The target is an HTH hxlR-type domain-containing protein from Eubacteriales.

Target sequence: MADIKIKKDHCPLILTHSLIGGKWKLKILWHILQGDNRFSELKKEIPGISEKVLYSNLKELEDARLLYREVIKEKKPSVIRYRLSEEGVEVRALIDAAHRFANRYAKKHIHTKK

Starting binder: PNFEKYKKEINYKIVDFIARMSYLELTPKYDLSDEELAKYAKEKIKRKNKDIMEKFGEELVEEMAKEIIKEKRKENQ

Co-folded model of the target and the binder:
């Protein structure tokens, strides 16, 4: 059982970055929140992510206790789904805020549409 | 409608997120009413989150989504 490392200074912004920072983690959580909760679905829905990178990011999110794996044994072969913990579902507020900030920034400063 | 008893549940929090993301995704592109956005969010939940539909039912999910979208629209004024 591995727990997340927490630095002694315990800055909330540094902690947040250690949990969900980087290029992929918020995108992964966004899709899991939307119901794409199998590895193959996530790989398909997130352009540009390799299997190795997806696997490592999912493991880090699991180690951070933001998600966990659920094995569905009624199916053959067994199906693994990623489910949000109570802490994981709360990241939705950060994703919402990030969308608002990025959309306002892009509208003022970036002419490239998504 | 009074949804306070549901606000601590993970299923409600997911409805809340999907409704808010539907607003952010669609309103830059389309002129949609709260009712139209709520129907869109409900259909997305119905397709991708069957557990939520089993728990709340389609009608309640749509009403939840509608109230959430009203709140989101106010925040963005």
């Amino acid at each position: 059982m591995a727990d997340i490392k927490i630095k002694k200074d315990h800055c909330p912004l540094i902690l947040t970055h250690s949990l969900i920072g980087g290029k992929w983690k918020l995108k992964i959580l966004w899709h899991i929140l939307q119901g794409d909760n199998r590895f193959s679905e996530l790989k398909k829905e997130i352009p540009g992510i390799s299997e190795k990178v997806l696997y490592s990011n999912l493991k880090e999110l699991e180690d951070a206790r933001l998600l966990y794996r659920e094995v569905i044994k009624e199916k053959k072969p067994s199906v693994i789904r990623y489910r949000l913990s109570e802490e994981g579902v709360e990241v939705r507020a950060l994703i919402d805020a990030a969308h608002r900030f990025a959309n306002r920034y892009a509208k003022k400063h970036i002419h490239t549409k998504k | 409608p009074n949804f306070e008893k549901y606000k601590k549940e993970i299923n409600y929090k997911i409805v809340d997120f999907i409704a808010r993301m539907s607003y952010l995704e669609l309103t830059p592109k389309y002129d949609l009413s709260d009712e139209e956005l709520a129907k869109y969010a409900k259909e997305k939940i119905k397709r991708k989150n069957k557990d939520i539909m089993e728990k709340f039912g389609e009608e309640l999910v749509e009403e939840m989504a509608k109230e959430i979208i009203k709140e989101k629209r106010k925040e963005n004024q």

Every structure and binding effect described here is a computational prediction, not a measurement.

## Mutant 1: M21Y

Would you expect M21Y to loosen the binder's hold on the target? No, the predicted hold is about the same. M21, in the binder's first helix, packs against target D96 and H99. Tyrosine keeps H99 and trades D96 for W30, while binder K72 loses its salt bridge to D96. Gains and losses may cancel, and the starting design remains the incumbent.

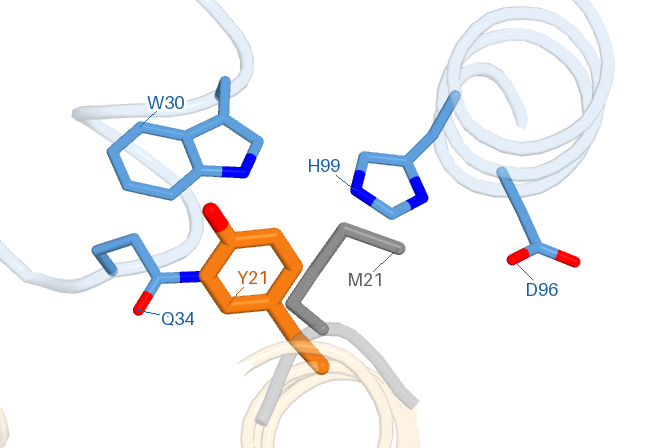
M21Y near target W30, Q34, D96 and H99, with the old side chain gray, the new one orange and target residues blue. These views use one predicted model apiece and draw its polar contacts as dashes; the text follows the consensus of the predictions, so the two can differ.

## Mutant 2: I10V, K13Q, I18N

What do I10V, K13Q and I18N do to binding? They are predicted to impair it severely, leaving no reliable pose. In helix 1, I10 packs on target E86 and V89, K13 lies against V89 and R92 and pairs with E90, and I18 grazes L33 and Q34. Losing nonpolar bulk or the lysine's charge could each matter.

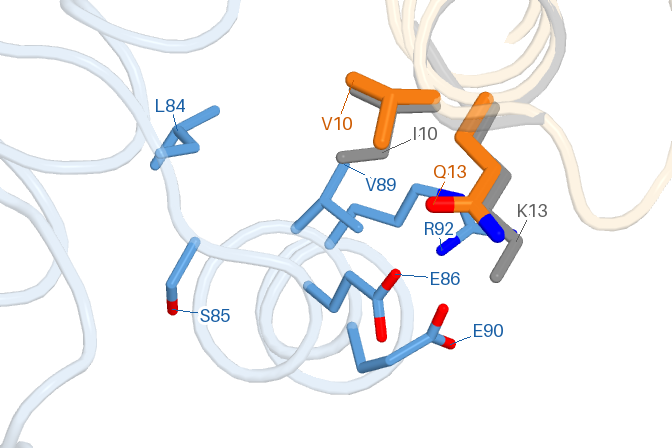
K13Q and I10V overlaid on the earlier pose, near target E86, V89, E90 and R92.

## Mutant 3: K48V

Is K48V enhancing, neutral or detrimental to affinity? Strongly detrimental, by prediction. From helix 2, K48 packs on target Q34 and forms a salt bridge with D36. The mutant cannot be placed confidently, plausibly because short, uncharged valine offers that aspartate no partner.

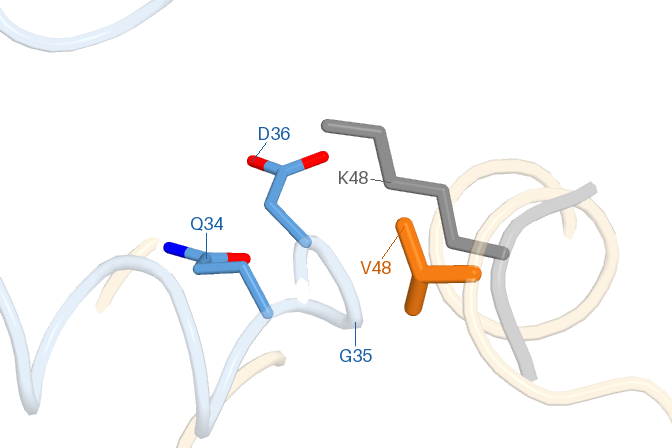
K48V overlaid on the earlier pose, beside target Q34, G35 and D36.

## Mutant 4: R20Q

Is R20Q expected to increase affinity? No, a decrease is expected, and the pose becomes uncertain. R20, in helix 1, only brushes target D96, but a positive charge near that carboxylate may help in a way neutral glutamine cannot.

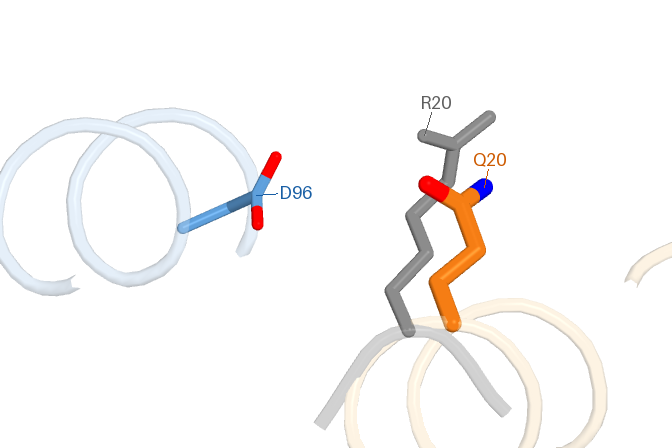
R20Q beside target D96.

## Mutant 5: I14F, M21F, E75P

Would I14F, M21F and E75P loosen the hold? Yes, the predicted hold is far weaker, with no dependable pose. In helix 1, I14 skims target L33 and V89, and M21 rests on D96 and H99. E75P removes a salt bridge to target R100 and could distort helix 4. Tyrosine was tolerated at 21, which casts suspicion on the other two mutations without settling the matter.

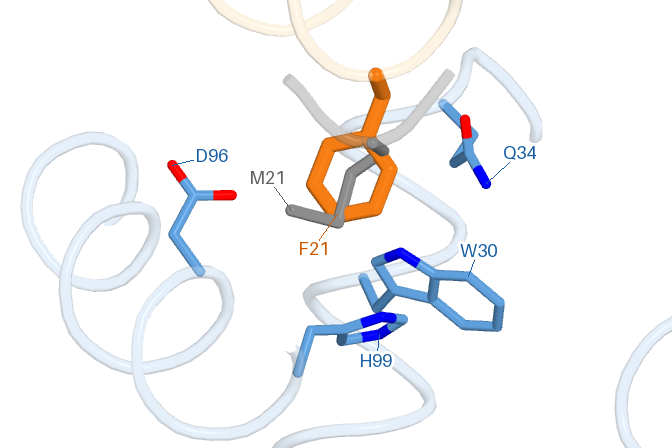
M21F near target W30, Q34, D96 and H99.

## Mutant 6: K13R

How does K13R affect binding? It greatly impairs predicted binding, and no convincing pose emerges. Arginine keeps the charge that pairs with target E90, so charge alone seems insufficient. Its broad head may fit poorly between V89 and the target's own positive R92.

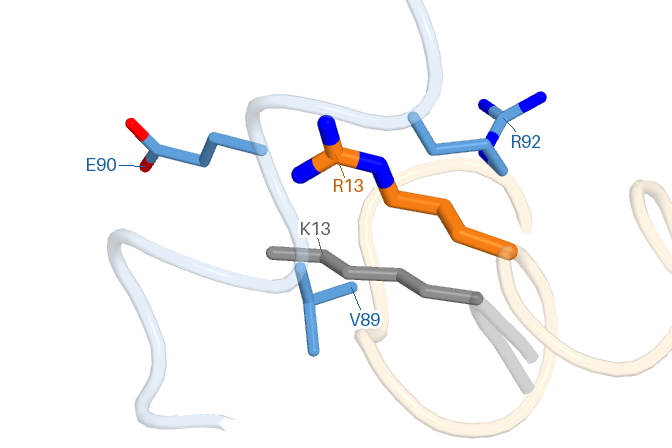
K13R beside target V89, E90 and R92.

## Mutant 7: N49Q

How would you classify the effect of N49Q on affinity? Strongly enhancing, as computed. N49, in the loop after helix 2, hydrogen-bonds to the backbone of target Q34. Glutamine bonds to the backbone of L33 instead and packs against Q34, while binder R20 gains a salt bridge to D96. The extra methylene probably lets the amide reach further while adding contact surface. This mutant becomes the incumbent.

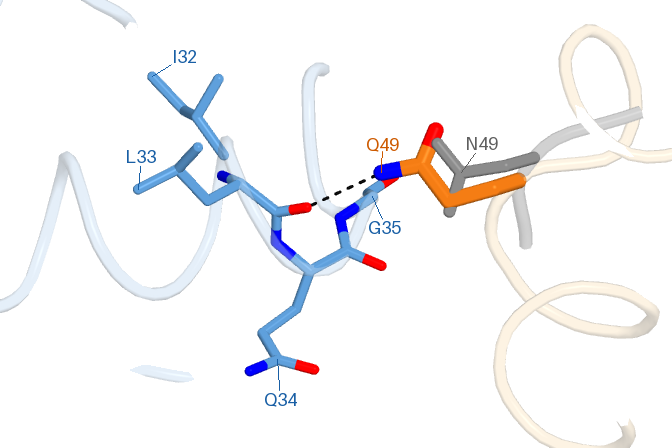
N49Q beside target I32, L33, Q34 and G35.

## Mutant 8: K29M

Should K29M raise affinity? No, a steep drop is expected, with no trustworthy pose. K29, in helix 1, has no lasting contact with the target, so the contacts do not explain this.

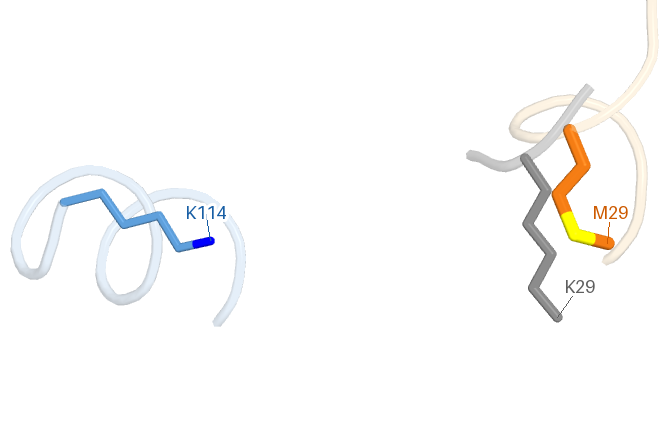
K29M with target K114.

## Mutant 9: K13E, K29R, K44E

Would you expect K13E, K29R and K44E to weaken the grip? Yes, the modelled grip is much weaker and the pose unresolved. K13 packs on target V89, E90 and R92, forms a salt bridge with E90 and hydrogen-bonds through its backbone to R92. Glutamate here could repel E90. Binder K29 has no steady partner, and K44, in helix 2, now only grazes Q34. The reversal at 13 is the likeliest cause, though it is not isolated.

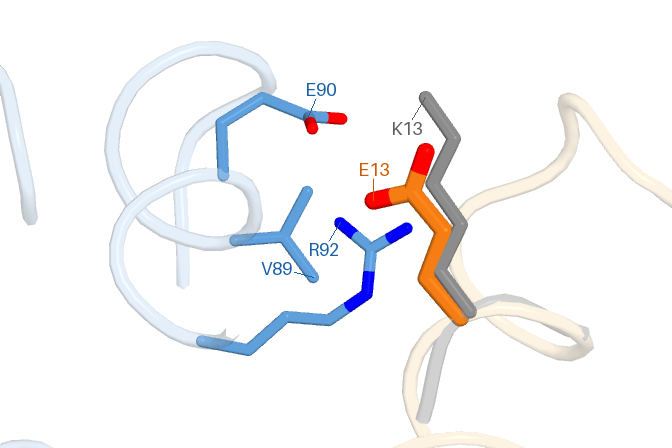
K13E overlaid on the earlier pose, near target V89, E90 and R92.

## Mutant 10: L24N, E25V, K72H

What do L24N, E25V and K72H do to binding? They enhance predicted binding. In helix 1, L24 simply packs on target H99. Asparagine keeps that contact, hydrogen-bonds to D96 and adds a bond from its backbone to N103. Binder position 25 shifts its light touch from W30 to H99. In helix 4, H72 packs on target R100, whereas K72 paired with D96. Binder R20 also loses its bridge to D96.

A small amide may suit this polar patch better than leucine, but the credit cannot be divided. All three mutations enter the incumbent.

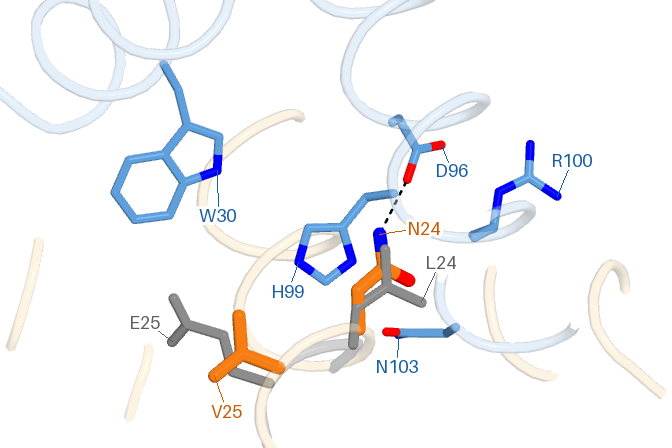
L24N and E25V near target W30, D96, H99, R100 and N103.

## Mutant 11: D16E, S22I, E67S

Are D16E, S22I and E67S together enhancing, neutral or detrimental? They are computed to be highly detrimental, with no credible pose. D16, in helix 1, now makes only glancing contact with target R92. Neither S22 in the same helix nor E67 in helix 4 has a steady target partner, so the contacts explain little.

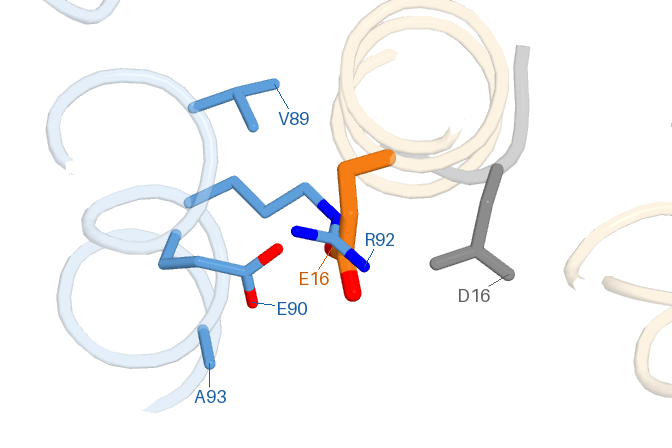
D16E overlaid on the earlier pose, near target V89, E90, R92 and A93.

## Mutant 12: E9S

Is higher affinity expected from E9S? No, much lower affinity is expected, and the binder's placement is uncertain. E9 lies in a loop just before the first helix's contact residues and holds no target residue steadily. The contacts leave this loss unexplained.

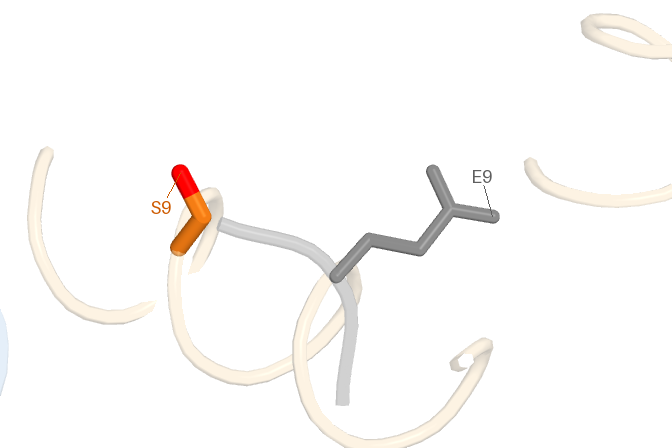
E9S overlaid on the earlier pose, with no target residue close enough to draw.

## Mutant 13: S22I

Would S22I alone loosen the hold? No, it tightens the predicted hold and joins the incumbent. Neither side chain touches the target steadily, but neighbouring binder M21 gains packing on target Q34 and gives up H99. Isoleucine may act indirectly, by adjusting how helix 1 sits. The loss in mutant 11 therefore probably came from D16E, E67S or the combination.

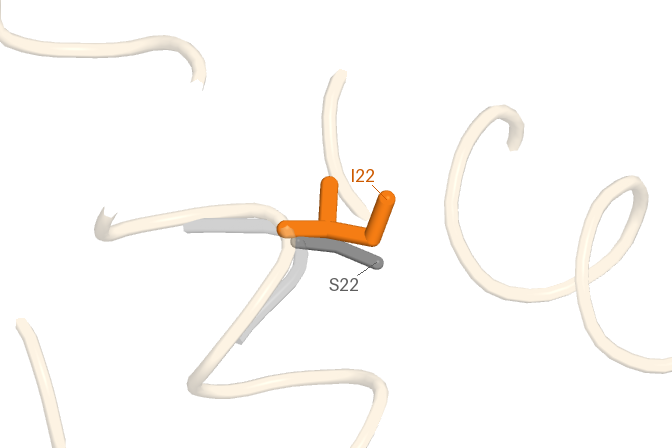
S22I, with no target residue close enough to draw.

## Mutant 14: N24Q

What does N24Q do to binding? Predicted binding suffers badly, and no firm pose remains. N24 hydrogen-bonds to target D96, packs on H99 and bonds through its backbone to N103. Glutamine has the same amide on a longer stalk and may overshoot. The lengthening that helped at binder position 49 does not transfer here.

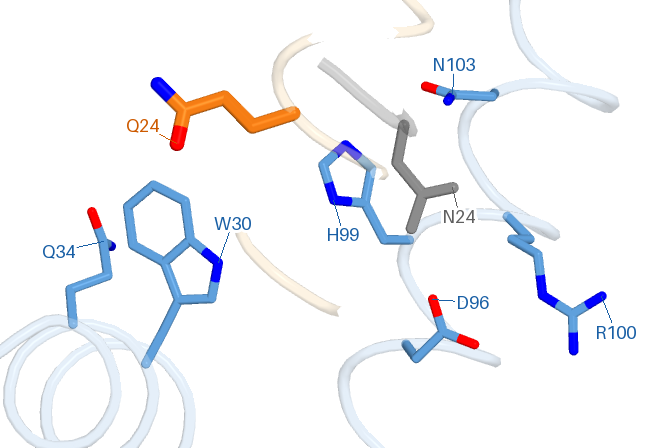
N24Q overlaid on the earlier pose, near target D96, H99, R100 and N103.

## Mutant 15: F17M, K48L, D51T

How would you classify F17M, K48L and D51T for affinity? Strongly detrimental in the prediction, which gives no reliable pose. F17, in helix 1, nestles against target W30, L33, R92 and I95, a largely nonpolar patch that flexible methionine may fill less well. K48L removes the charge that pairs with target D36, and D51T, in helix 3, removes the one that pairs with R81. Any of these could contribute.

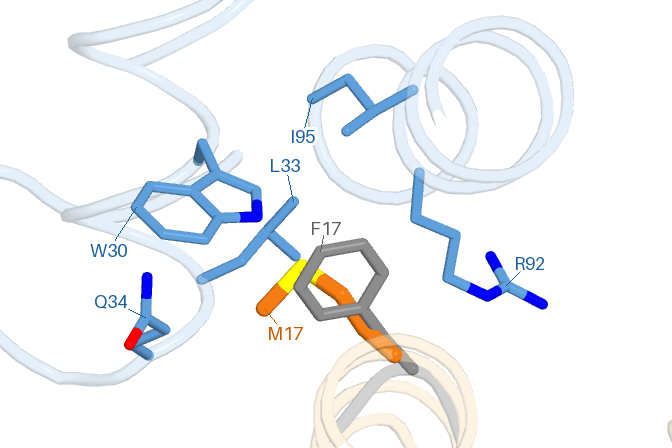
F17M overlaid on the earlier pose, among target W30, L33, Q34, R92 and I95.

## Mutant 16: K48Y

Is K48Y expected to increase affinity? No, a large decrease is expected, again without a dependable pose. K48 both packs against target D36 and pairs with its charge. Tyrosine offers bulk and a hydroxyl but, like valine and leucine, no positive charge, suggesting that the salt bridge is what matters.

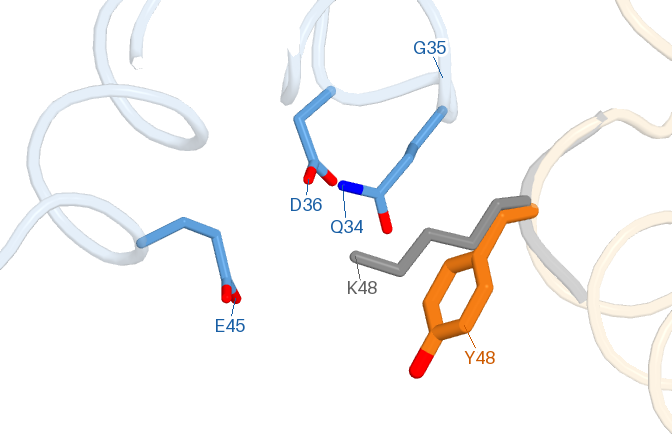
K48Y overlaid on the earlier pose, near target Q34, G35, D36 and E45.

## What the target wants

The best design is mutant 13, carrying S22I, L24N, E25V, N49Q and K72H. It has a confidently modelled interface and is predicted to bind far better than the start.

Final binder: PNFEKYKKEINYKIVDFIARMIYNVLTPKYDLSDEELAKYAKEKIKRKQKDIMEKFGEELVEEMAKEIIKEHRKENQ

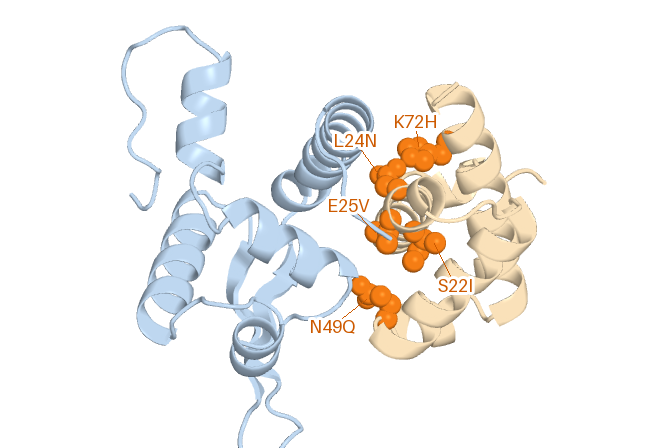
The final complex, with the target pale blue, the binder pale orange and the side chains that differ from the start as orange spheres.

The predictions favor a first helix that lays nonpolar side chains along the target: binder I10 on V89, F17 among W30, L33, R92 and I95, I18 on Q34, and M21 on W30 and Q34. Isoleucine at binder position 22 helps without direct contact.

Around this core, they favor polar groups of particular lengths. Binder Q49 reaches the backbone of target L33 and Q34, and K44 also bonds to Q34. Binder N24 meets target D96, H99 and N103, and H72 rests on R100, though these two were introduced only together with V25. Salt bridges join binder K13 to target E90, K48 to D36 and D51 to R81.

The predictions disfavor uncharged residues at binder position 48, glutamine in place of R20, and even the conservative swaps K13R and N24Q. Positions without steady contacts also call for care, since E9S and K29M each sharply weaken predicted binding.